# A Minibinder on the First Beta-Propeller of IFT140

The most distinctive residue of this site is a proline, set in an exposed loop between two strands of the target and followed directly by an asparagine. Around it lie leucines, a threonine and a histidine, with lysines, arginines and acids further out. The target is the first beta-propeller domain of IFT140, from Percomorphaceae; IFT140 belongs to the intraflagellar transport machinery of cilia. The binder is an 83-residue minibinder whose first helix and strands face the site.

Target sequence: MAVYFDHPIDAPESSGAPIQLTWHPVSPVLAVASSSPSSGGTVDVYMQQGDFVEKCHLERSYQPTVVHWHPTKPVLAVGWGNGEVILLTYPSGDHTALPNTHSVSCTLLKWSGLGSRLVTGDQVKTRFESHRSRL

Starting binder sequence: DFVRALRRATARHLDEILAAAPGGRAELLERVSEIAVERDSSGRWWLVEPVRYIVRYPSGRRARKSLRGYLPLTEAQAREVRQ

Predicted starting complex, target first:
Amino acid sequence: MAVYFDHPIDAPESSGAPIQLTWHPVSPVLAVASSSPSSGGTVDVYMQQGDFVEKCHLERSYQPTVVHWHPTKPVLAVGWGNGEVILLTYPSGDHTALPNTHSVSCTLLKWSGLGSRLVTGDQVKTRFESHRSRL
Amino acid sequence: DFVRALRRATARHLDEILAAAPGGRAELLERVSEIAVERDSSGRWWLVEPVRYIVRYPSGRRARKSLRGYLPLTEAQAREVRQ
């Protein structure tokens, strides 16, 4: 997938197929979550002119599943297929793991409207269950 | 206070999850939550509300899921809550 800027850019060769793209709501910064050719995944950050922010590159052996920018701060929340949640700061590339997140894929990340709170959620393996009891 | 604000945020997001469920609004069958103070990998303190819940979808399928709310604390706030 190609992302449009004033100058054409291509995704890095190591990134594989894009899963999600999200612009920061108030800054000209784009986050791209991608699958990796080796069945893992990456997160990369670009400025409005397509400038790659090398320090913000994240690569894991599991895929990113959801990303969400803080509404005002340059902080990206990244949820991963193993349930981990990382907070990544642009442009420094500093990142931290939230405590005790999930043991299965993290599929929900939402910052509150003012960015004072973050909510994370998982997706448990789906099993078909019927409520057709004889009740 | 900030505990109440966090509980409202997690409740709001849970309601949004139920409303956006596949096939229409899901029914909340059970909800168990608590309040904790936890430290992240950088040493920063967080107020946390882990929520475990069971939903029933319009299809009749049930699922067991979890949700966690996080609110960053200053050192002073962390001491206050931990007392």

The structures and binding effects described here were all computed; none was measured in a laboratory. Each design was compared with the current lead, which changed only when a design ranked higher.

## The proline loop and the first helix

The first edit was Y70E. Tyr70, on the binder's fourth strand, lay against target Leu98, Pro99 and Thr120. Its side chain hydrogen-bonded to the backbone of Pro99, and its backbone paired with Leu118. The design ranked far lower, and the lead was unchanged. The binder adopted a different pose, in which Glu70 formed a salt bridge with Arg127, touched Lys125 and paired through its backbone with Thr126 and Phe128. Probably a small, charged side chain could not replace the aromatic ring beside leucine and proline.

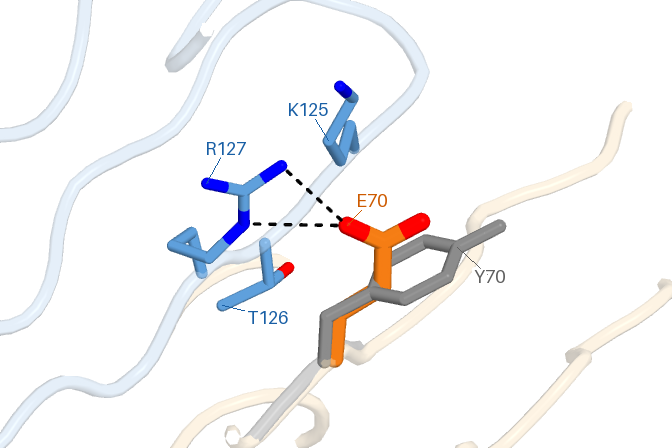
Close-up of Y70E, with the old binder laid onto the new pose: old side chain gray, new one orange, and target residues Lys125, Thr126 and Arg127 blue. The close-ups each come from a single predicted structure, whose polar contacts are dashed; the description keeps to bonds found in a majority of the models.

The next design combined E38P + R56S + G60K. Glu38, on strand 2, touched Pro99 and Asn100 and hydrogen-bonded to Asn100; Arg56 and Gly60 had no steady target contact. Together the edits were predicted to be severely damaging, and the lead stood. The model gave no reliable placement, so no new contacts can be described. Proline lacks the backbone hydrogen that strands commonly use, which may have contributed, but the three effects cannot be separated.

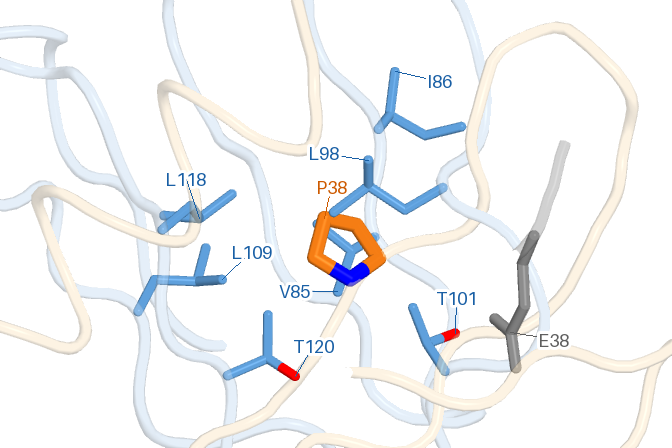
Close-up of E38P, with the variant laid onto the earlier design's pose, near target residues Val85, Ile86, Leu98, Thr101, Leu109, Leu118 and Thr120.

H13W changed a residue on helix 1. His13 had rested on target Lys110 and Val119. This design ranked higher and became the current lead. Trp13 kept Val119 and reached Ser112, Arg117 and Leu118, though the Lys110 contact was no longer seen. The larger aromatic surface probably covered more of this mixed patch.

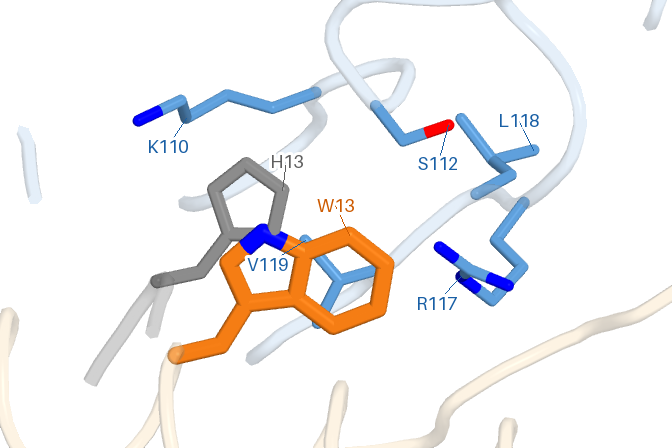
Close-up of H13W with target residues Lys110, Ser112, Arg117, Leu118 and Val119.

L67Y followed on strand 4, where Leu67 touched Val119. The edit was predicted to destabilize the complex strongly, so the lead with Trp13 was kept. Tyr67 still met Val119, and Asp40 gained Pro99, but neighboring Ser66 lost its backbone hydrogen bonds with Asp122 and Ile17 lost Leu108. The bulkier ring may have disturbed its surroundings.

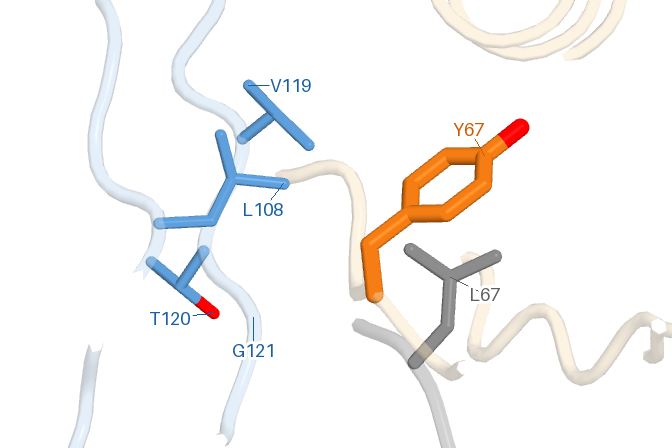
Close-up of L67Y with target residues Leu108, Val119, Thr120 and Gly121.

## The strand facing Asn100 to His102

Three edits came together in R44K + Y57R + R68Y. Arg44 and Tyr57, on strand 3, had no steady target contact. Arg68, on strand 4, touched Asn100, Thr101 and His102; its side chain hydrogen-bonded to the backbone of Asn100, and its backbone paired with Thr120. The combination was predicted to be advantageous and became the current lead. Tyr68 kept the three contacts and the pairing but not the side-chain hydrogen bond. Nearby, Asp40 gained a contact and a hydrogen bond with Thr96, and Ser41 gained a backbone hydrogen bond to it, while Glu38 lost Asn100 and Ser42 lost its contact with Thr96. Lys44 and Arg57 still had no steady contact. This design alone could not show which edit mattered.

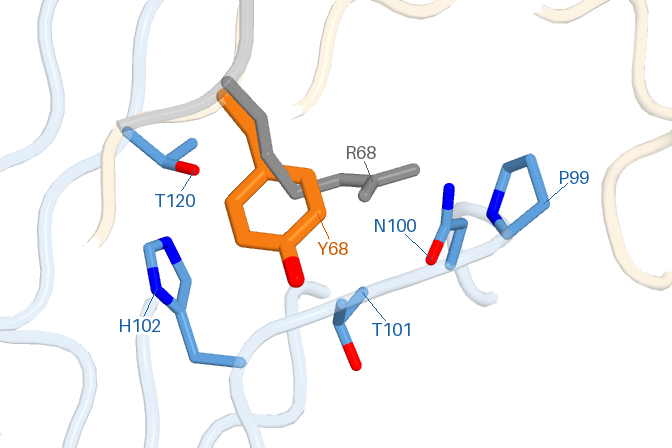
Close-up of R68Y with target residues Pro99, Asn100, Thr101, His102 and Thr120.

Y68R then restored arginine while leaving Lys44 and Arg57 in place. Tyr68 had been touching Asn100, Thr101 and His102 and pairing with Thr120. The design ranked lower, and Tyr68 stayed in the lead. Arg68 recovered its hydrogen bond to the backbone of Asn100 and kept the other contacts, but Asp40 lost Thr96, and Trp13 exchanged Lys110 for Ser112, Arg117 and Leu118. In this background tyrosine was favored, perhaps because an uncharged aromatic ring suits this loop better than a charged chain.

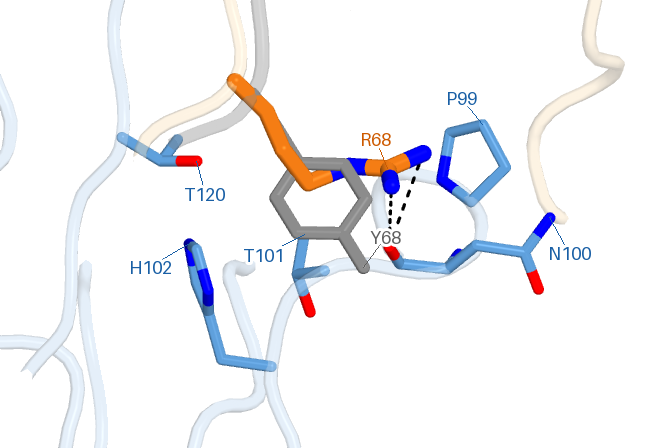
Close-up of Y68R with target residues Pro99, Asn100, Thr101, His102 and Thr120.

Y70R returned to the proline loop. In the lead, Tyr70 lay against Leu98, Pro99 and Thr120, hydrogen-bonded through its side chain to the backbones of Pro99 and Asn100, and paired with Leu118. The edit was predicted to be highly damaging and was not carried forward. Arg70 preserved those hydrogen bonds and the pairing, and added a hydrogen bond to Thr120, yet its packing moved to Leu118 and Thr120. Leu6 also lost Arg117, and Asp40 lost Thr96. The likely cost was the aromatic contact with Leu98 and Pro99, which hydrogen bonds did not make good.

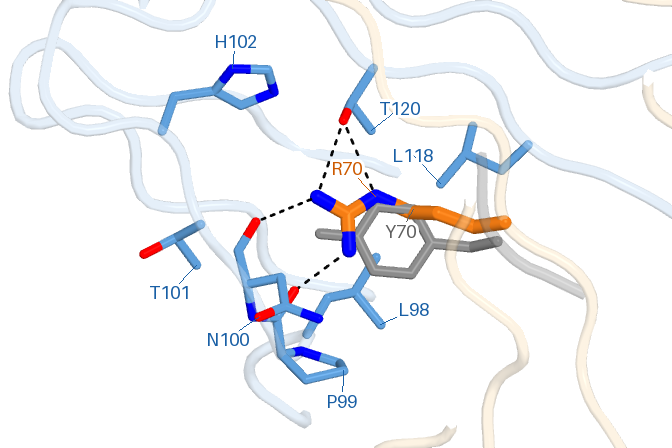
Close-up of Y70R with target residues Leu98, Pro99, Asn100, Thr101, His102, Leu118 and Thr120.

## From Asp122 to the Thr96 edge

K65N lay further along strand 4, where Lys65 made only faint contact with Asp122, Gln123 and Val124. The design ranked higher and became the current lead. The Asn65 side chain hydrogen-bonded to both the side chain and the backbone of Asp122, and Pro22 gained contact with Lys125. A short amide probably served this spot better than a long charged chain that made no firm contact.

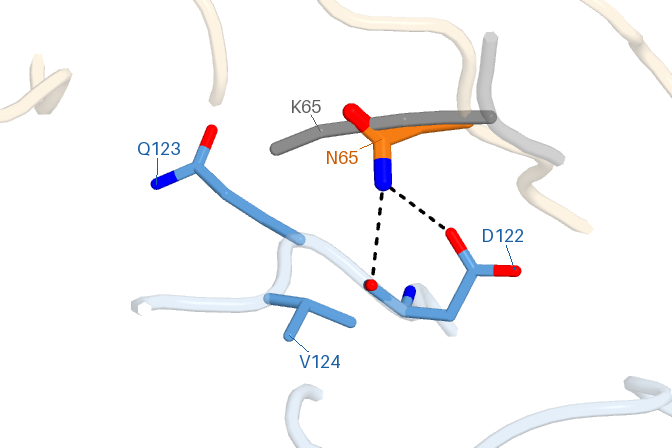
Close-up of K65N with target residues Asp122, Gln123 and Val124.

S41K altered the binder loop beside the target's edge strand. Ser41 hydrogen-bonded to Thr96 through both backbone and side chain, paired with Ala97, and used its side chain to reach the Ala97 backbone as well. The replacement was predicted to destabilize the complex strongly; the lead kept Ser41. Lys41 only grazed Thr96 and Ala97, Asp40 lost Thr96 and Pro22 lost Lys125, although Trp46 gained Pro99. A long, charged chain was probably a poor substitute for the compact hydroxyl.

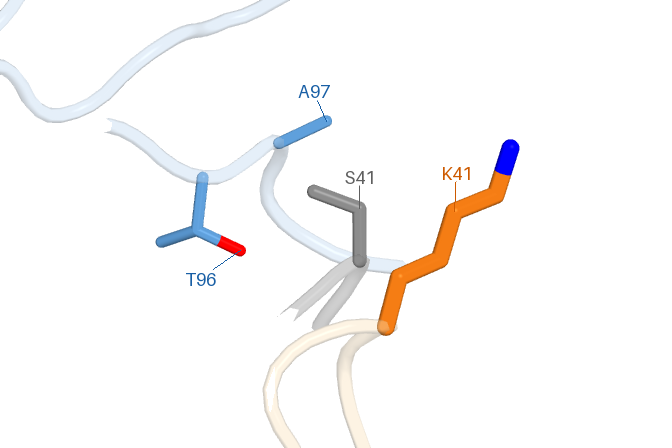
Close-up of S41K with target residues Thr96 and Ala97.

S42N tested the next loop position, where Ser42 made a backbone hydrogen bond to Thr96. The edit was predicted to be tolerated: rank was essentially level, and the lead did not change. Asn42 kept that bond, touched Thr96 and added a side-chain hydrogen bond to the backbone of His95. The contacts do not explain why this brought no gain.

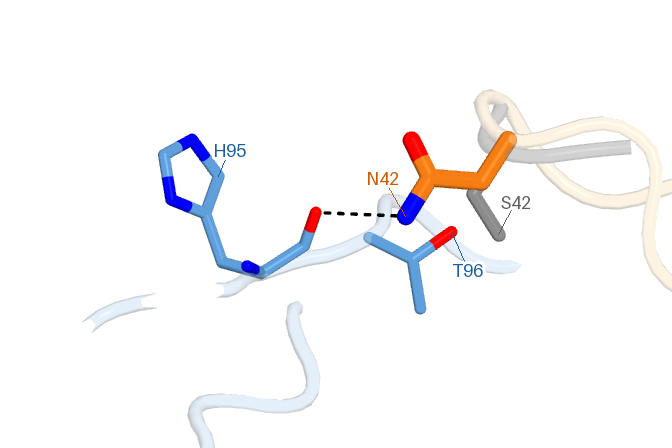
Close-up of S42N with target residues His95 and Thr96.

## Around Arg117 and the serine loop

L71H replaced a strand 4 leucine that rested on target Arg117. The design ranked far lower, leaving the lead in place. His71 still touched Arg117, but Trp13 lost its contact with Thr120 and its side-chain hydrogen bond to that residue's backbone, and Glu16 lost its salt bridge with Lys110. Histidine's greater polarity may have suited this position poorly.

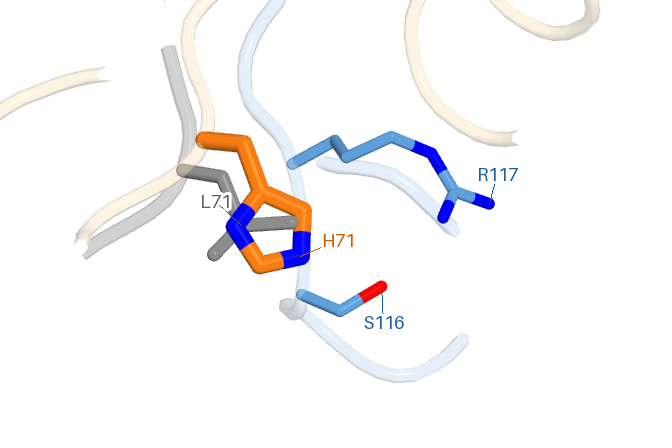
Close-up of L71H with target residues Ser116 and Arg117.

S41W revisited the loop serine, with its paired hydrogen bonds to Thr96 and Ala97. It was predicted to be damaging, though less severely than lysine there, and Ser41 was retained. Trp41 kept the backbone bonds to both residues and touched Thr96, but the side-chain hydrogen bonds disappeared. Trp13 gained Leu109, while Pro22 lost Lys125. Losing the small hydroxyl probably outweighed the added aromatic surface.

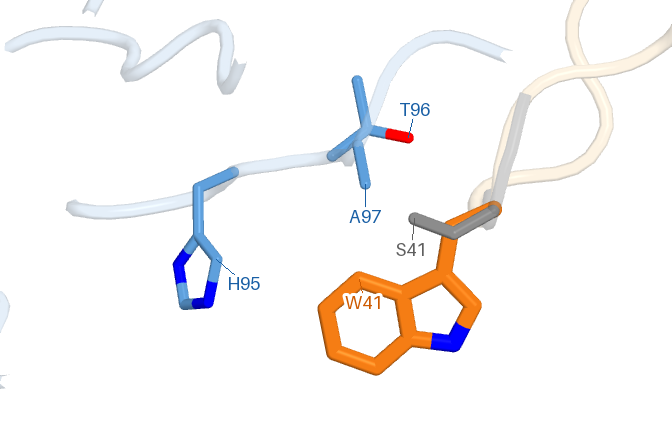
Close-up of S41W with target residues His95, Thr96 and Ala97.

I17V + Y70I + L71A trimmed three side chains. Ile17 touched Leu108 and Gln123; Tyr70 spanned Leu98, Pro99, Leu118 and Thr120, with its hydrogen bonds to the backbones of Pro99 and Asn100; Leu71 met Arg117. The combination ranked far lower and was set aside. Val17 retained only Gln123, Ile70 touched Asn100 and Leu118 while keeping its backbone pairing, and Ala71 made only slight contact with Ser116 and Arg117. Trp13 also lost Leu108 and Thr120. Reduced side-chain surface is a likely cause, but the individual shares remain unknown.

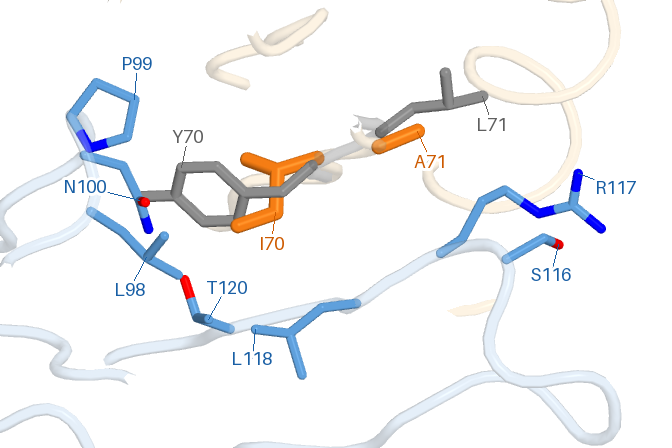
Close-up of Y70I and L71A with target residues Leu98, Pro99, Asn100, Ser116, Arg117, Leu118 and Thr120.

## The helix, its following loop and the outer strand

G23M lay in the loop after helix 1, where Gly23 had no steady target contact. Even so, the edit was predicted to be strongly damaging, and the lead kept glycine. Met23 made no steady contact either, but the binder settled in a shifted position: Leu6 lost Arg117, and Trp13 lost Leu108 and its hydrogen bond to the Thr120 backbone. Glycine allows backbone shapes that other residues resist, so the loop itself may have been affected, although the contacts cannot confirm this.

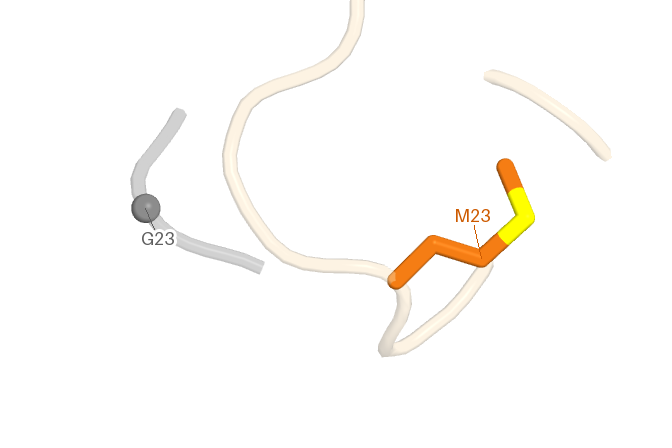
Close-up of G23M, with the old binder laid onto the new pose and no target residue close enough to be drawn.

E16R reversed a charge on helix 1, where Glu16 formed a salt bridge with Lys110. The design ranked about level with the lead, which was retained. Arg16 had no steady target contact, Trp13 lost Thr120, and Tyr68 lost its side-chain hydrogen bond to the backbone of Thr101; Leu67 gained Val119. The salt bridge apparently contributed little to the predicted ranking, and the contacts do not show what offset the losses.

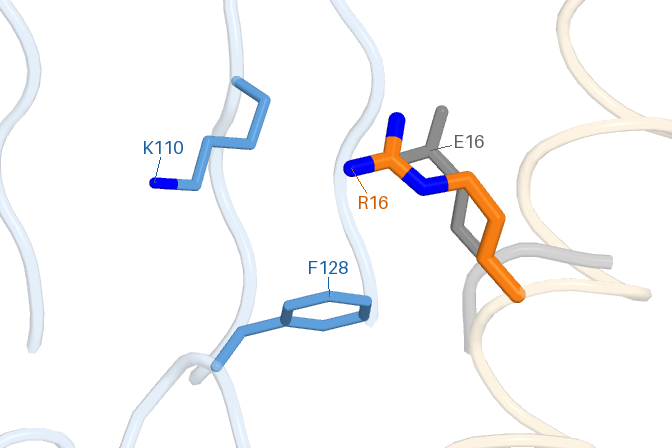
Close-up of E16R with target residues Lys110 and Phe128.

A21F + R61I + L71M joined a loop residue to two on strand 4. Ala21 lightly touched Gln123, Arg61 formed a salt bridge with Glu129, and Leu71 rested on Arg117. The trio was predicted to be severely damaging, and the lead stood. Phe21 reached Leu108 and Met71 kept Arg117, but Ile61 had no steady contact. The binder also shifted, costing Leu6 its contact with Arg117 and Trp13 its contact with Leu108. Uncharged isoleucine could not preserve the salt bridge, but the damage cannot be assigned to one edit.

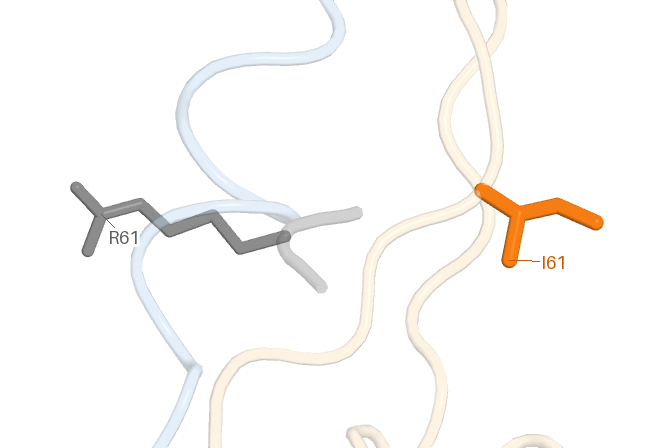
Close-up of R61I, with the old binder laid onto the new pose and no target residue close enough to be drawn.

## The Asn100 edge and its neighbors

E38R tested the strand 2 acid that touched Pro99 and Asn100 and hydrogen-bonded to Asn100. The design ranked lower, so Glu38 remained. Arg38 touched only Pro99; Trp13 lost Thr120, and Glu16 lost Lys110. The missing hydrogen bond to Asn100 offers a plausible reason.

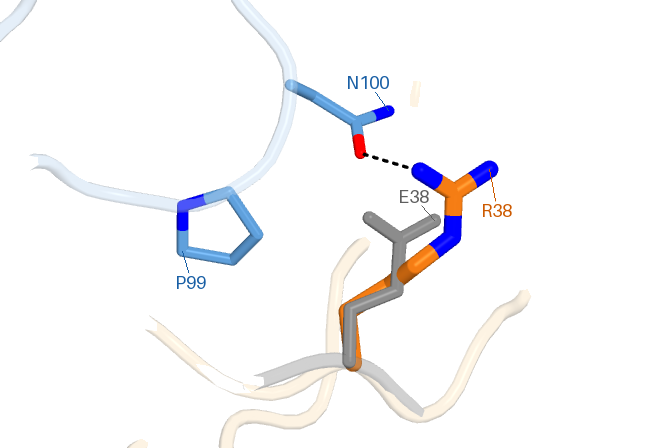
Close-up of E38R with target residues Pro99 and Asn100.

E38Q + S41A + R57K changed that same acid, the loop serine with its Thr96 and Ala97 hydrogen bonds, and Arg57, which now formed a salt bridge with Glu129. The design ranked far lower and was not carried forward. Gln38 kept its hydrogen bond to Asn100 and its contact with Pro99. Ala41, however, only skimmed Thr96 and Ala97, and Lys57 had no steady contact. Trp13 lost Thr120 and Pro22 lost Lys125. Alanine's missing hydroxyl may have mattered, but the combination does not isolate it.

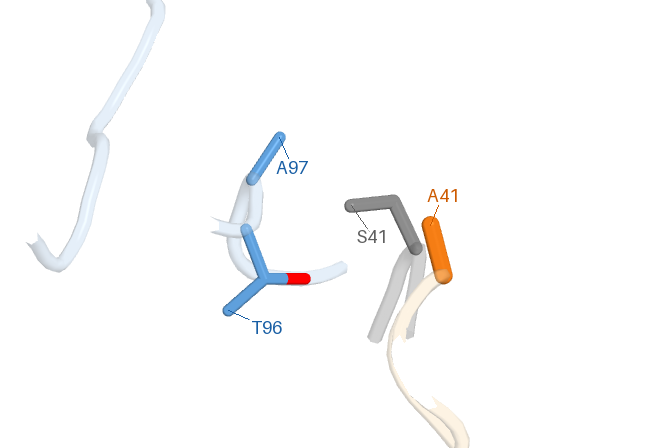
Close-up of S41A with target residues Thr96 and Ala97.

## The assembled interface

The overall best was the lead carrying H13W, R44K + Y57R + R68Y and K65N. It ranked far higher than the starting design, and its interface was modelled with confidence.

Final binder sequence: DFVRALRRATARWLDEILAAAPGGRAELLERVSEIAVERDSSGKWWLVEPVRYIVRRPSGRRARNSLYGYLPLTEAQAREVRQ

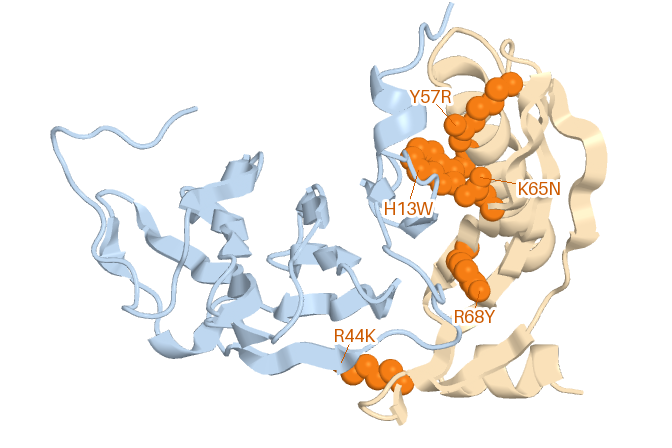
The whole final complex, with the target pale blue, the binder pale orange and the side chains that differ from the start shown as orange spheres.

## What this target wants from a binder

The predictions favor a broad aromatic side chain at binder position 70, lying against target Leu98 and Pro99 while hydrogen-bonding to the loop's backbone. Glutamate and arginine each failed there alone in the computed ranking; isoleucine did so only in company. Tyrosine is also favored at 68, facing Asn100 to His102, and tryptophan at 13, over Lys110 and Val119.

At the Thr96–Ala97 edge, position 41 favors a small hydroxyl side chain: lysine and tryptophan were both predicted to be damaging, and alanine fell within a combination. Position 65 favors a short amide that can hydrogen-bond to Asp122. Glutamate is preferred to arginine at 38, next to Asn100, while glutamine remains unresolved.

Leucine is favored over histidine at 71, against Arg117, and over tyrosine at 67, near Val119; alanine and methionine at 71 were tested only in combinations. Glycine at 23 is best left alone despite touching nothing. Positions 42 and 16 appear more permissive, since S42N and E16R barely altered the predicted rank. The arginines at 57 and 61 can pair with Glu129, but their separate value is untested. Above all, the predictions advise against placing charge on the proline loop at position 70, or bulk at the serine edge.